Interviewer: The target is TsaE from Similichlamydia, the type 1 ATPase subunit of the tRNA (adenosine(37)-N6)-threonylcarbamoyltransferase complex.

Target sequence: MSLLPGFFQELSTTLSVTSLSPSSVICCFELQQLTDLTSLFLSYLPEKWNSPFWILLVGDMGSGKTTFVRSLAAHVGVETAHSPTFTLLNLHETSRGTLFHFDLFRLQKRQERTDSLEEFLFSPGLKCVEWPTTDLLQQLKQEATVLHWSVVNASVRSLRIDTAQICTT

Starting minibinder: SIVEQLLQIVAKKQYFMLVAVTREYVEEKQISAEKIRRVLRRAEEVGGMSEETRQLLEDLIRQAQ

Predicted complex (target, then binder):
Amino acid sequence: MSLLPGFFQELSTTLSVTSLSPSSVICCFELQQLTDLTSLFLSYLPEKWNSPFWILLVGDMGSGKTTFVRSLAAHVGVETAHSPTFTLLNLHETSRGTLFHFDLFRLQKRQERTDSLEEFLFSPGLKCVEWPTTDLLQQLKQEATVLHWSVVNASVRSLRIDTAQICTT
Amino acid sequence: SIVEQLLQIVAKKQYFMLVAVTREYVEEKQISAEKIRRVLRRAEEVGGMSEETRQLLEDLIRQAQ
């Protein structure tokens, strides 16, 4: 639960990082540094994914969302990840648990709810959700890590990392 | 303040971060075009900013108007 301060401190040793609030940082990096970022993310998750963990990926097409999921998947032995735009969801079994890769672009654009996906969204495993619906963002605002992807230029991305799960007690 | 934060980024010559953070404040309507222009003038004085980065900041000024 208290992953944010240690994660951000470690992140700042590699990338340019600025705090926007107690629960939100922004970092800038070259796309080639993405594998270091995904490795760090995985190191702050439990070794076994025995409950649901959500990473919600917000940003325009080409901003880095799918590349992030591909890189994260590669770190857990999944080399063929691609966005499931038509099927909405691909499942990948890993040594740490099930990786759920959602692409909700079609639901988001139609402003549809995710009720039919609830079984997969709330089962144990790591959920990487591209194009989360407004509904899902609101529902998970207290549990998810939300990554807001932006393009600075051809080779540089910025990422705002929001998490509500900072334990300060 | 927001301007103080941006000026600290300028002092460190972190111009990609300057663009990224300024964009966040513009999108949240938390900074005026005048304040971005002030920060840009300081960045020009400090130096080391590429023309591409300067243009990105000019675009944000227009967006904030």
């Amino acid at each position: 639960m208290s992953l944010l301060p240690g994660f951000f401190q470690e992140l700042s040793t590699t990338l340019s990082v600025t705090s926007l609030s107690p629960s939100s940082v922004i970092c800038c990096f070259e796309l080639q540094q993405l594998t270091d970022l995904t490795s760090l993310f995985l190191s702050y998750l439990p070794e076994k994914w025995n409950s649901p963990f959500w990473i919600l990926l917000v940003g325009d097409m080409g901003s880095g969302k799918t590349t992030f999921v591909r890189s994260l998947a590669a770190h857990v032995g999944v080399e063929t990840a691609h966005s499931p735009t038509f099927t909405l969801l691909n499942l990948h079994e890993t040594s740490r648990g099930t990786l759920f890769h959602f692409d909700l672009f079609r639901l988001q654009k139609r402003q549809e709810r995710t009720d039919s996906l609830e079984e997969f969204l709330f089962s144990p495993g790591l959920k990487c959700v591209e194009w989360p619906t407004t509904d899902l963002l609101q529902q998970l605002k207290q549990e998810a890590t939300v990554l807001h992807w932006s393009v600075v230029n051809a080779s540089v991305r910025s990422l705002r990392i929001d998490t509500a799960q900072i334990c300060t007690t | 303040s927001i301007v103080e934060q941006l000026l600290q980024i300028v002092a460190k010559k972190q111009y990609f971060m300057l663009v990224a953070v300024t964009r966040e404040y513009v999108e949240e309507k938390q900074i005026s075009a005048e304040k971005i222009r002030r920060v840009l003038r300081r960045a020009e004085e400090v130096g080391g900013m590429s023309e591409e980065t300067r243009q990105l900041l000019e675009d944000l000024i227009r967006q904030a108007q």

All structures and binding outcomes here are computed rather than measured. What happens when the binder takes Gln5→Phe and Met17→Glu?

Designer: The pair is predicted to impair binding severely. In the parent sequence, Gln5 on helix 1 hydrogen-bonds to the backbone of target Ser19, while Met17 on helix 2 lies across the target's strands at Ser16 to Thr18 and Ile26 to Cys28. The variant has no reliable bound structure. Burying a charge at position 17 is a plausible cause, though the Gln5 bond is sacrificed too.

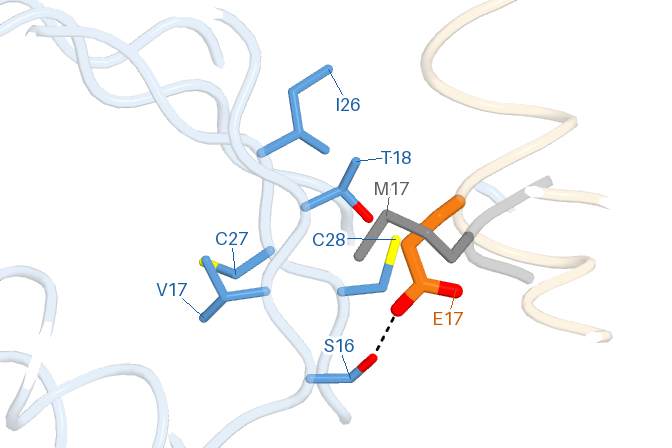
Met17→Glu, with the old side chain gray, the new one orange, and target residues including Val17, Ile26 and Cys28 blue. In every panel, a dashed line is a polar contact in that particular model; some don't hold up in repeat predictions, and the text doesn't count them.

Interviewer: What about Glu24→Gln on helix 2 with Glu52→Asn on helix 4?

Designer: This variant is less likely to bind, by the model. Gln24 still rests against target Leu20 and Ile26, but the salt bridge to target Arg160 becomes a hydrogen bond. Asn52 gives up a faint contact with target Asn153. Either loss could matter.

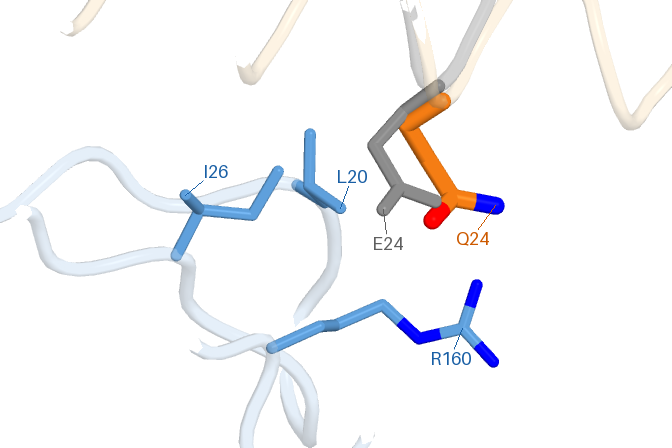
Glu24→Gln beside target Leu20, Ile26 and Arg160.

Interviewer: And if Glu24→Gln comes with Arg23→Lys?

Designer: Expected affinity is about the same, so the parent sequence stays. Lys23 preserves arginine's hydrogen bond to the backbone of target Val151 and adds one to target Ser150. Gln24 again hydrogen-bonds to target Arg160. The salt bridge may be dispensable, or lysine's new bond may compensate.

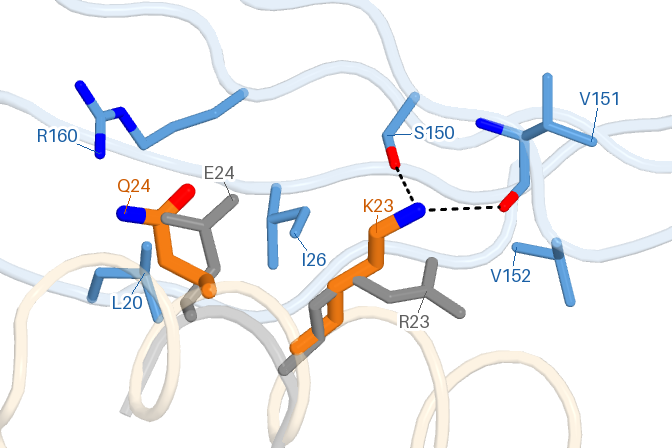
Arg23→Lys and Glu24→Gln with target Ser150, Val151 and Arg160.

Interviewer: How do Ala20→Leu and Glu24→Ile fare on helix 2?

Designer: They are expected to reduce affinity sharply. Binder Ala20 just reaches target Ile26, Cys28 and Ser158, and leucine may be too large for that gap. Isoleucine also removes the charge facing target Arg160. The model cannot place this variant with confidence, so crowding is only an inference.

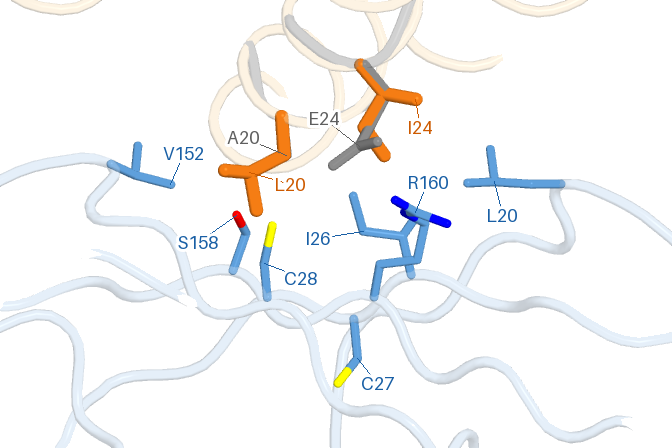
Ala20→Leu and Glu24→Ile laid onto the parent's pose, near target Ile26, Cys28, Ser158 and Arg160.

Interviewer: What do Glu24→Gly and Glu52→Lys do?

Designer: By the model, binding becomes far less likely, and no dependable complex emerges. Glycine removes the side chain that meets target Leu20, Ile26 and Arg160, and it tends to destabilize helices. Lysine reverses the charge near target Asn153. Their effects cannot be separated.

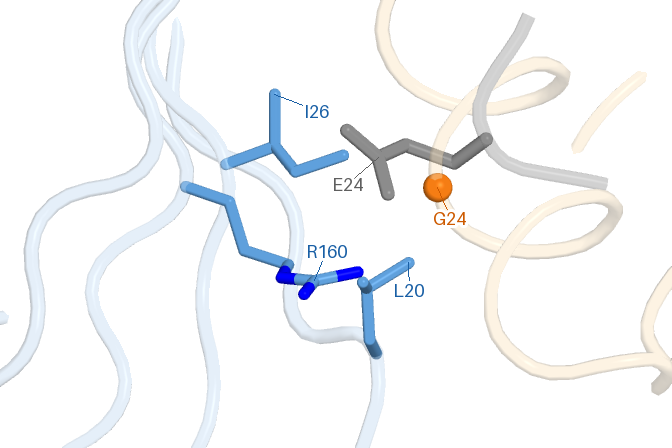
Glu24→Gly opposite target Leu20, Ile26 and Arg160.

Interviewer: Suppose the mutations are Ala20→Lys and Glu24→Lys.

Designer: They are predicted to impair binding greatly. The bound arrangement is uncertain, but the parent suggests why: Lys24 would bring a positive charge up to target Arg160, replacing attraction with repulsion, and Lys20 would need room where alanine already grazes the target's strands.

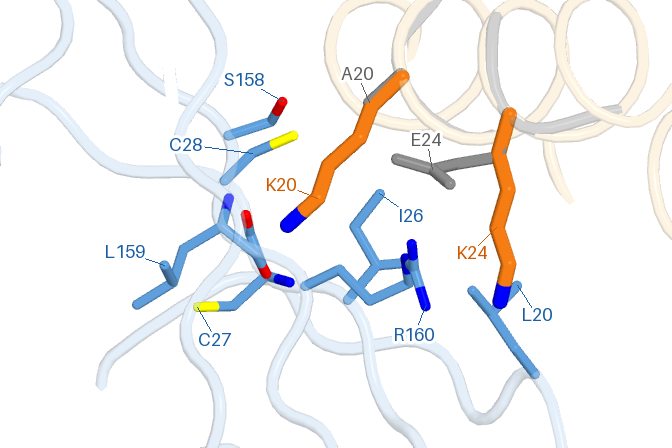
Ala20→Lys and Glu24→Lys overlaid on the parent's pose, with target Ile26, Ser158 and Arg160.

Interviewer: What about Met17→Gln with Leu56→Gln on helix 4?

Designer: Predicted binding is essentially unchanged, and neither mutation is kept. Gln17 trades methionine's broad packing for hydrogen bonds to target Thr18 and the backbone of target Ile26 and Cys28. Gln56 bonds to the backbone of target Val152, which leucine only brushes, and binder Gln14 gains a bond to target Ser16. The new bonds may merely repay the cost of taking polar groups out of water.

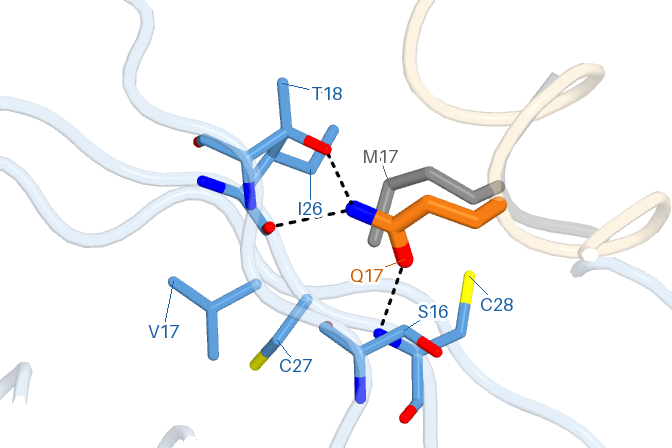
Met17→Gln among target Ser16, Thr18, Ile26 and Cys28.

Interviewer: How do Gln5→Leu and Met17→Leu compare?

Designer: They are predicted to improve binding, and this variant becomes the parent sequence. Leu17 covers the same target residues as methionine, while Leu5 loses the bond to target Ser19 and only skims the surface. Elsewhere, binder Val21 settles against target Ile26, and binder Glu52 hydrogen-bonds to target Asn153. Leucine is less flexible than methionine and may be cheaper to hold in place, but the credit belongs to the pair.

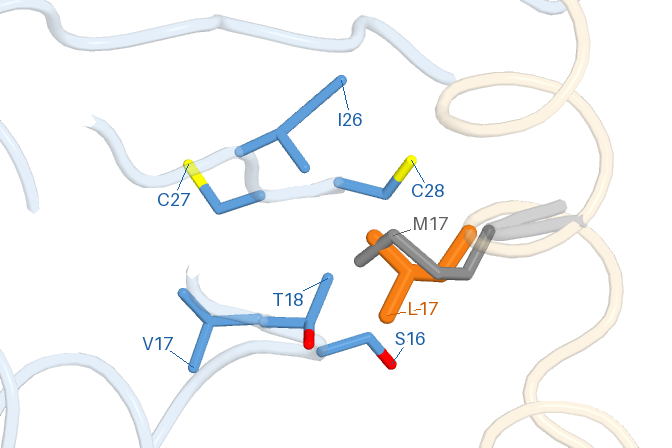
Met17→Leu against target Ser16 to Thr18 and Ile26 to Cys28.

Interviewer: From that parent, what follows from Leu5→Trp and Glu52→Gly?

Designer: Expected affinity falls steeply. Trp5 leans on target Ser19, but Gly52 loses both the hydrogen bond and the packing with target Asn153. Binder Leu17 also parts from target Cys27, and binder Ala20 replaces Val21 against target Ile26. Tryptophan may shift the binder, or glycine may loosen helix 4.

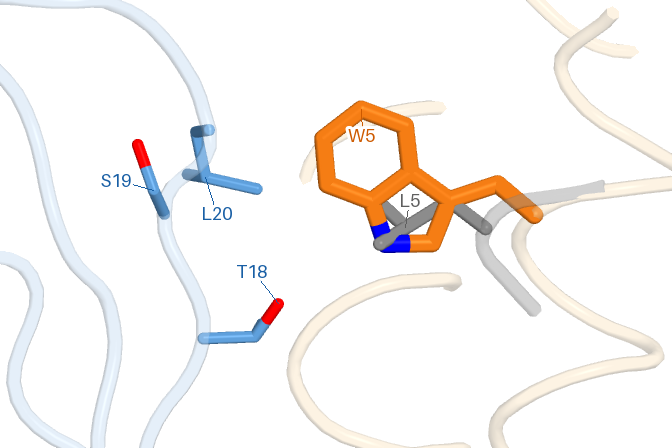
Leu5→Trp near target Thr18, Ser19 and Leu20.

Interviewer: And Ala20→Asn with Glu52→His?

Designer: That variant is much less likely to bind, by the model, which finds no convincing placement for it. Asparagine brings a larger, polar group to the gap by target Ile26 and Cys28, while histidine replaces the partner of target Asn153. Both could contribute.

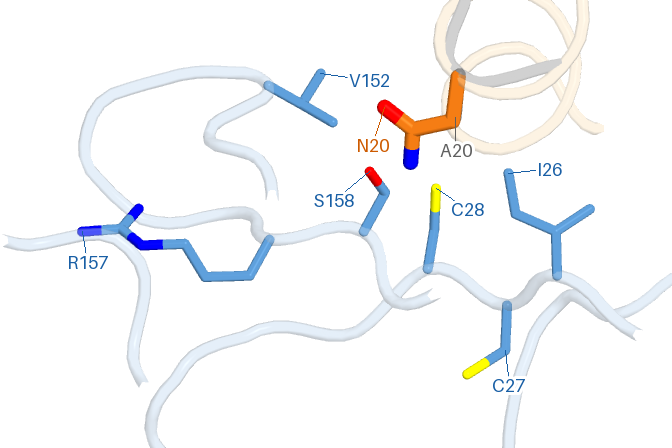
Ala20→Asn superimposed on the parent's pose, beside target Ile26, Cys28 and Ser158.

Interviewer: What is the prediction for Leu17→Glu and Arg23→Phe?

Designer: They are expected to reduce affinity drastically. With no trustworthy complex, the old contacts are the only guide. Glutamate would put a charge on the patch around target Val17 and Ile26, and phenylalanine's side chain cannot donate arginine's hydrogen bond to the backbone of target Val151.

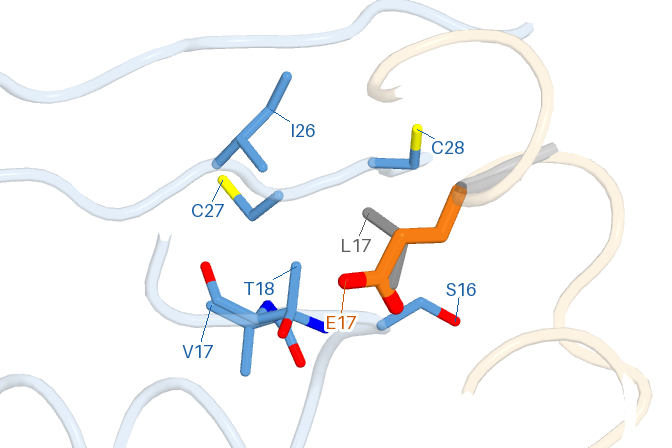
Leu17→Glu laid onto the parent's pose, with target Val17, Ile26 and Cys28.

Interviewer: How about Tyr25→Val on helix 2 with Glu52→His?

Designer: These are predicted to impair binding. His52 only grazes target Val152 and Asn153, without glutamate's hydrogen bond. Val25 loses tyrosine's light touch on target Leu20, and binder Val21 leaves target Ile26. The setback is smaller than when His52 comes with Asn20, which hints that Asn20 does harm of its own.

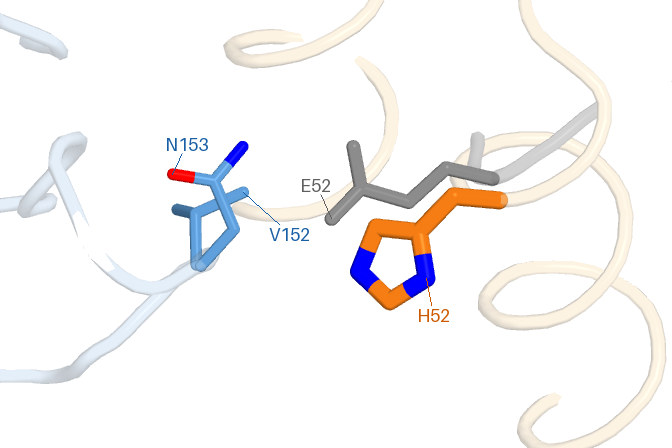
Glu52→His next to target Val152 and Asn153.

Interviewer: What comes of Gln14→Phe, in the loop before helix 2, with Leu17→Met?

Designer: Binding is far less likely, by the model, and the binder's position is unresolved. Methionine fits position 17 in the starting design, so suspicion falls on Phe14, whose ring may not suit the place where glutamine meets the small, polar target Ser16. No variant isolates it, however.

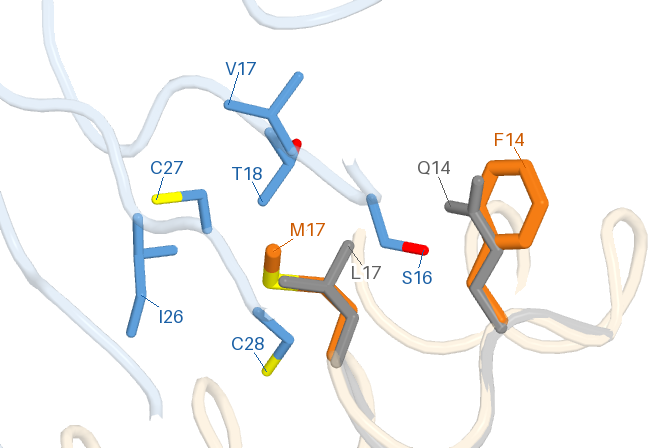
Gln14→Phe and Leu17→Met overlaid on the parent's pose, near target Ser16, Thr18 and Ile26.

Interviewer: And Leu17→Phe with Arg23→Thr?

Designer: A large loss of affinity is expected. Phe17 reaches the same target residues as leucine, but Thr23 has no lasting contact, so the bond to the backbone of target Val151 disappears. Threonine is probably too short, and the ring may fit less comfortably than its contacts suggest. Gains elsewhere, including a bond from binder Gln14 to target Ser16, do not compensate.

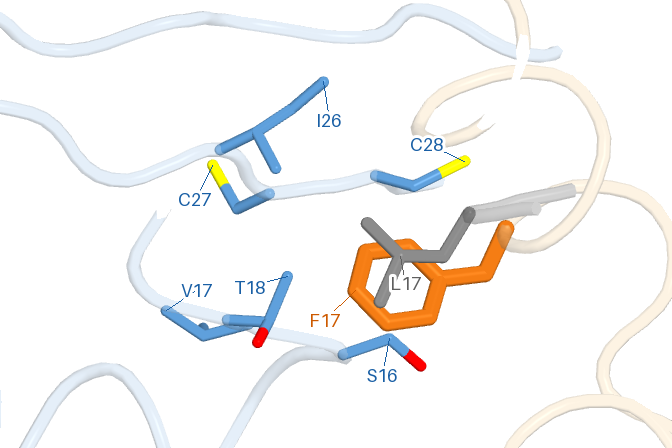
Leu17→Phe facing target Val17, Thr18, Ile26 and Cys28.

Interviewer: What if Leu17→Phe is paired with Ala20→Leu?

Designer: Together they are predicted to impair binding badly, leaving no credible docked structure. These positions lie a helical turn apart, and both face target Ile26 and Cys28. Enlarging both may hold helix 2 away from the strands.

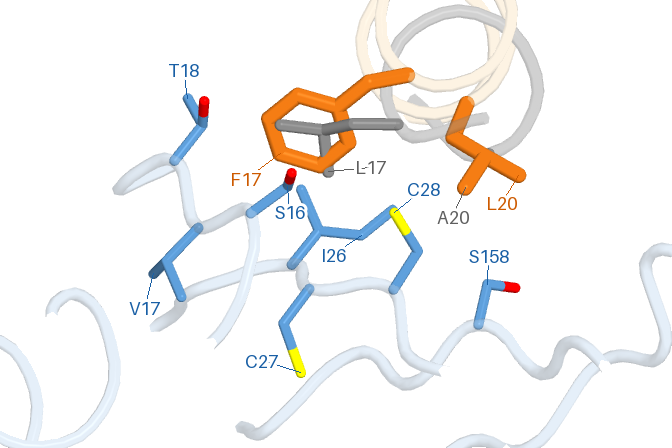
Leu17→Phe and Ala20→Leu with target Ile26, Cys28 and Ser158.

Interviewer: Where do Leu17→Glu and Val21→Glu lead?

Designer: To a variant far less likely to bind, by the model, with no settled orientation. Both original side chains lie against target Ile26. Neighbouring carboxylates would probably be costly to bury there and could repel each other. Every variant with Glu17 fares very poorly, though always alongside another mutation.

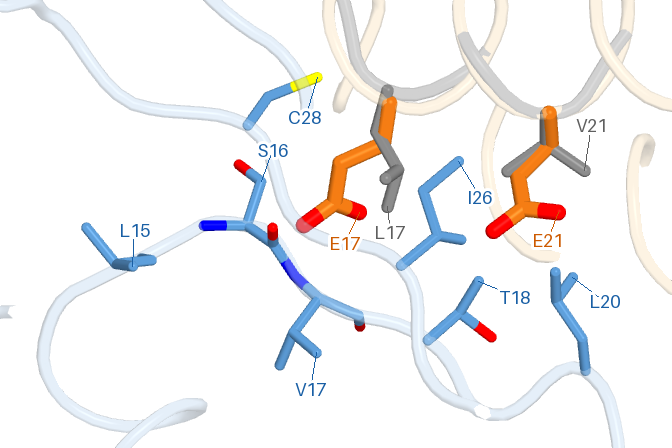
Leu17→Glu and Val21→Glu superimposed on the parent's pose, by target Thr18, Leu20 and Ile26.

Interviewer: What about Phe16→Asn and Leu17→Gln on helix 2?

Designer: They are expected to reduce affinity. Asn16 stays against target Val152 and Val156 but loses the ring's contact with target Cys28. It hydrogen-bonds to target Asn153, while binder Glu52 lets go of that residue. Gln17 again bonds to target Thr18 and the backbone of target Ile26 and Cys28. These polar contacts apparently fall short of replacing the nonpolar coverage and the hold of Glu52.

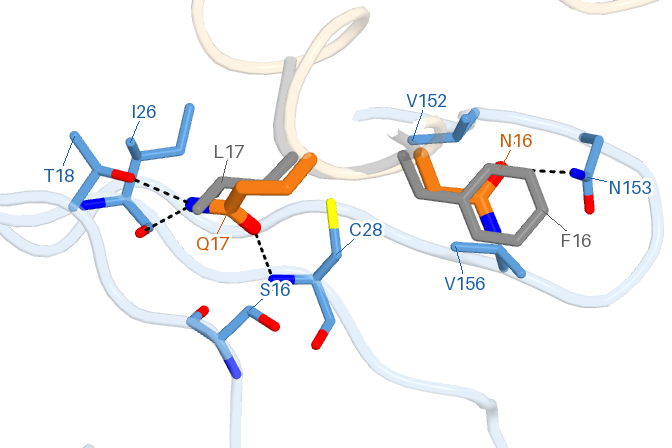
Phe16→Asn and Leu17→Gln among target Thr18, Ile26, Cys28, Val152 and Asn153.

Interviewer: How do Glu24→Val and Thr53→Ser turn out?

Designer: They are expected to enhance affinity, and both enter the parent sequence. Val24 only brushes target Leu20, Ile26 and Arg160, but binder Glu28, a turn further along helix 2, takes over the salt bridge to that arginine. Binder Val21 also gains contact with target Leu20. A small nonpolar residue may suit this spot once the charge is paired from elsewhere. Position 53 on helix 4 has no stable target contact before or after, so contacts cannot explain any part it plays.

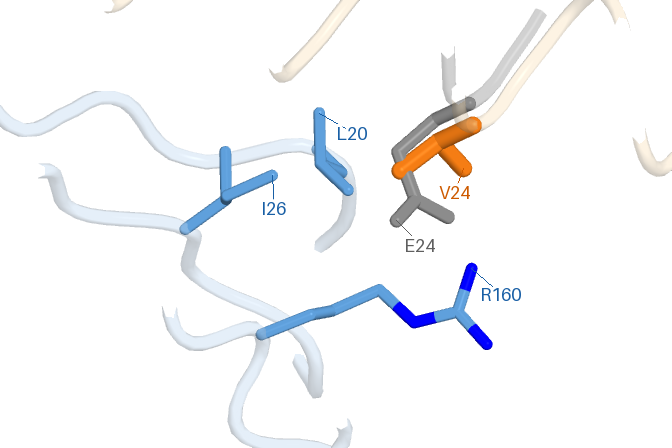
Glu24→Val beside target Leu20, Ile26 and Arg160.

Interviewer: On that background, what do Gln14→Asn and Leu56→Met do?

Designer: They are predicted to impair binding, so neither is kept. The shorter Asn14 scarcely reaches target Ser16, where glutamine rests. Met56 makes fuller contact with target Val152 than leucine does, and binder Arg23 adds a bond to target Ser150. The weakened loop contact may outweigh these gains, but the contacts do not settle it.

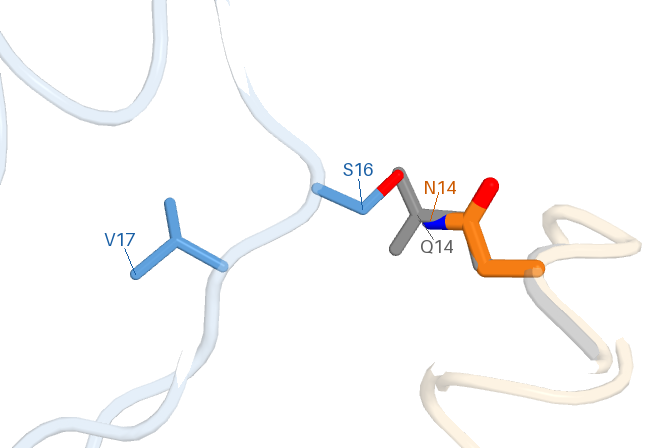
Gln14→Asn near target Ser16 and Val17.

Interviewer: Which design is best overall?

Designer: The one carrying Gln5→Leu, Met17→Leu, Glu24→Val and Thr53→Ser. By the model, it is far more likely to bind than the starting design, and its interface is predicted with confidence.

Its sequence is: SIVELLLQIVAKKQYFLLVAVTRVYVEEKQISAEKIRRVLRRAEEVGGMSEESRQLLEDLIRQAQ

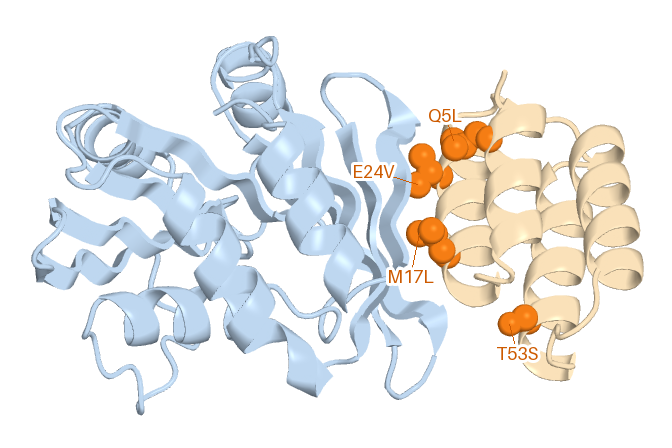
The whole final complex, with the target pale blue, the binder pale orange, and side chains that differ from the start as orange spheres.

Interviewer: What does this target want from a binder?

Designer: The predictions favor a helix with a nonpolar face laid across the target's strands. Binder Leu17 covers target Ser16 to Thr18 and Ile26 to Cys28, flanked by binder Phe16 on target Val152 and Val156 and binder Val21 on target Leu20 and Ile26. Neutral glutamine can find hydrogen bonds at position 17, but neither variant carrying it improves on its parent.

Around that core, they favor polar side chains long enough to reach their partners: Gln14 for target Ser16, arginine or perhaps lysine at 23 for the backbone of target Val151, and Glu52 for target Asn153. A glutamate suits target Arg160, and when binder Glu28 supplies it, position 24 can be valine.

Because the mutations come in pairs, what to avoid is inferred. The predictions disfavor a negative charge at binder positions 17 and 21, aromatic rings at 14 and 17, anything larger than alanine at 20, lysine at 24, glycine at 24 or 52, and replacements that abandon the hydrogen bonds from 23 and 52.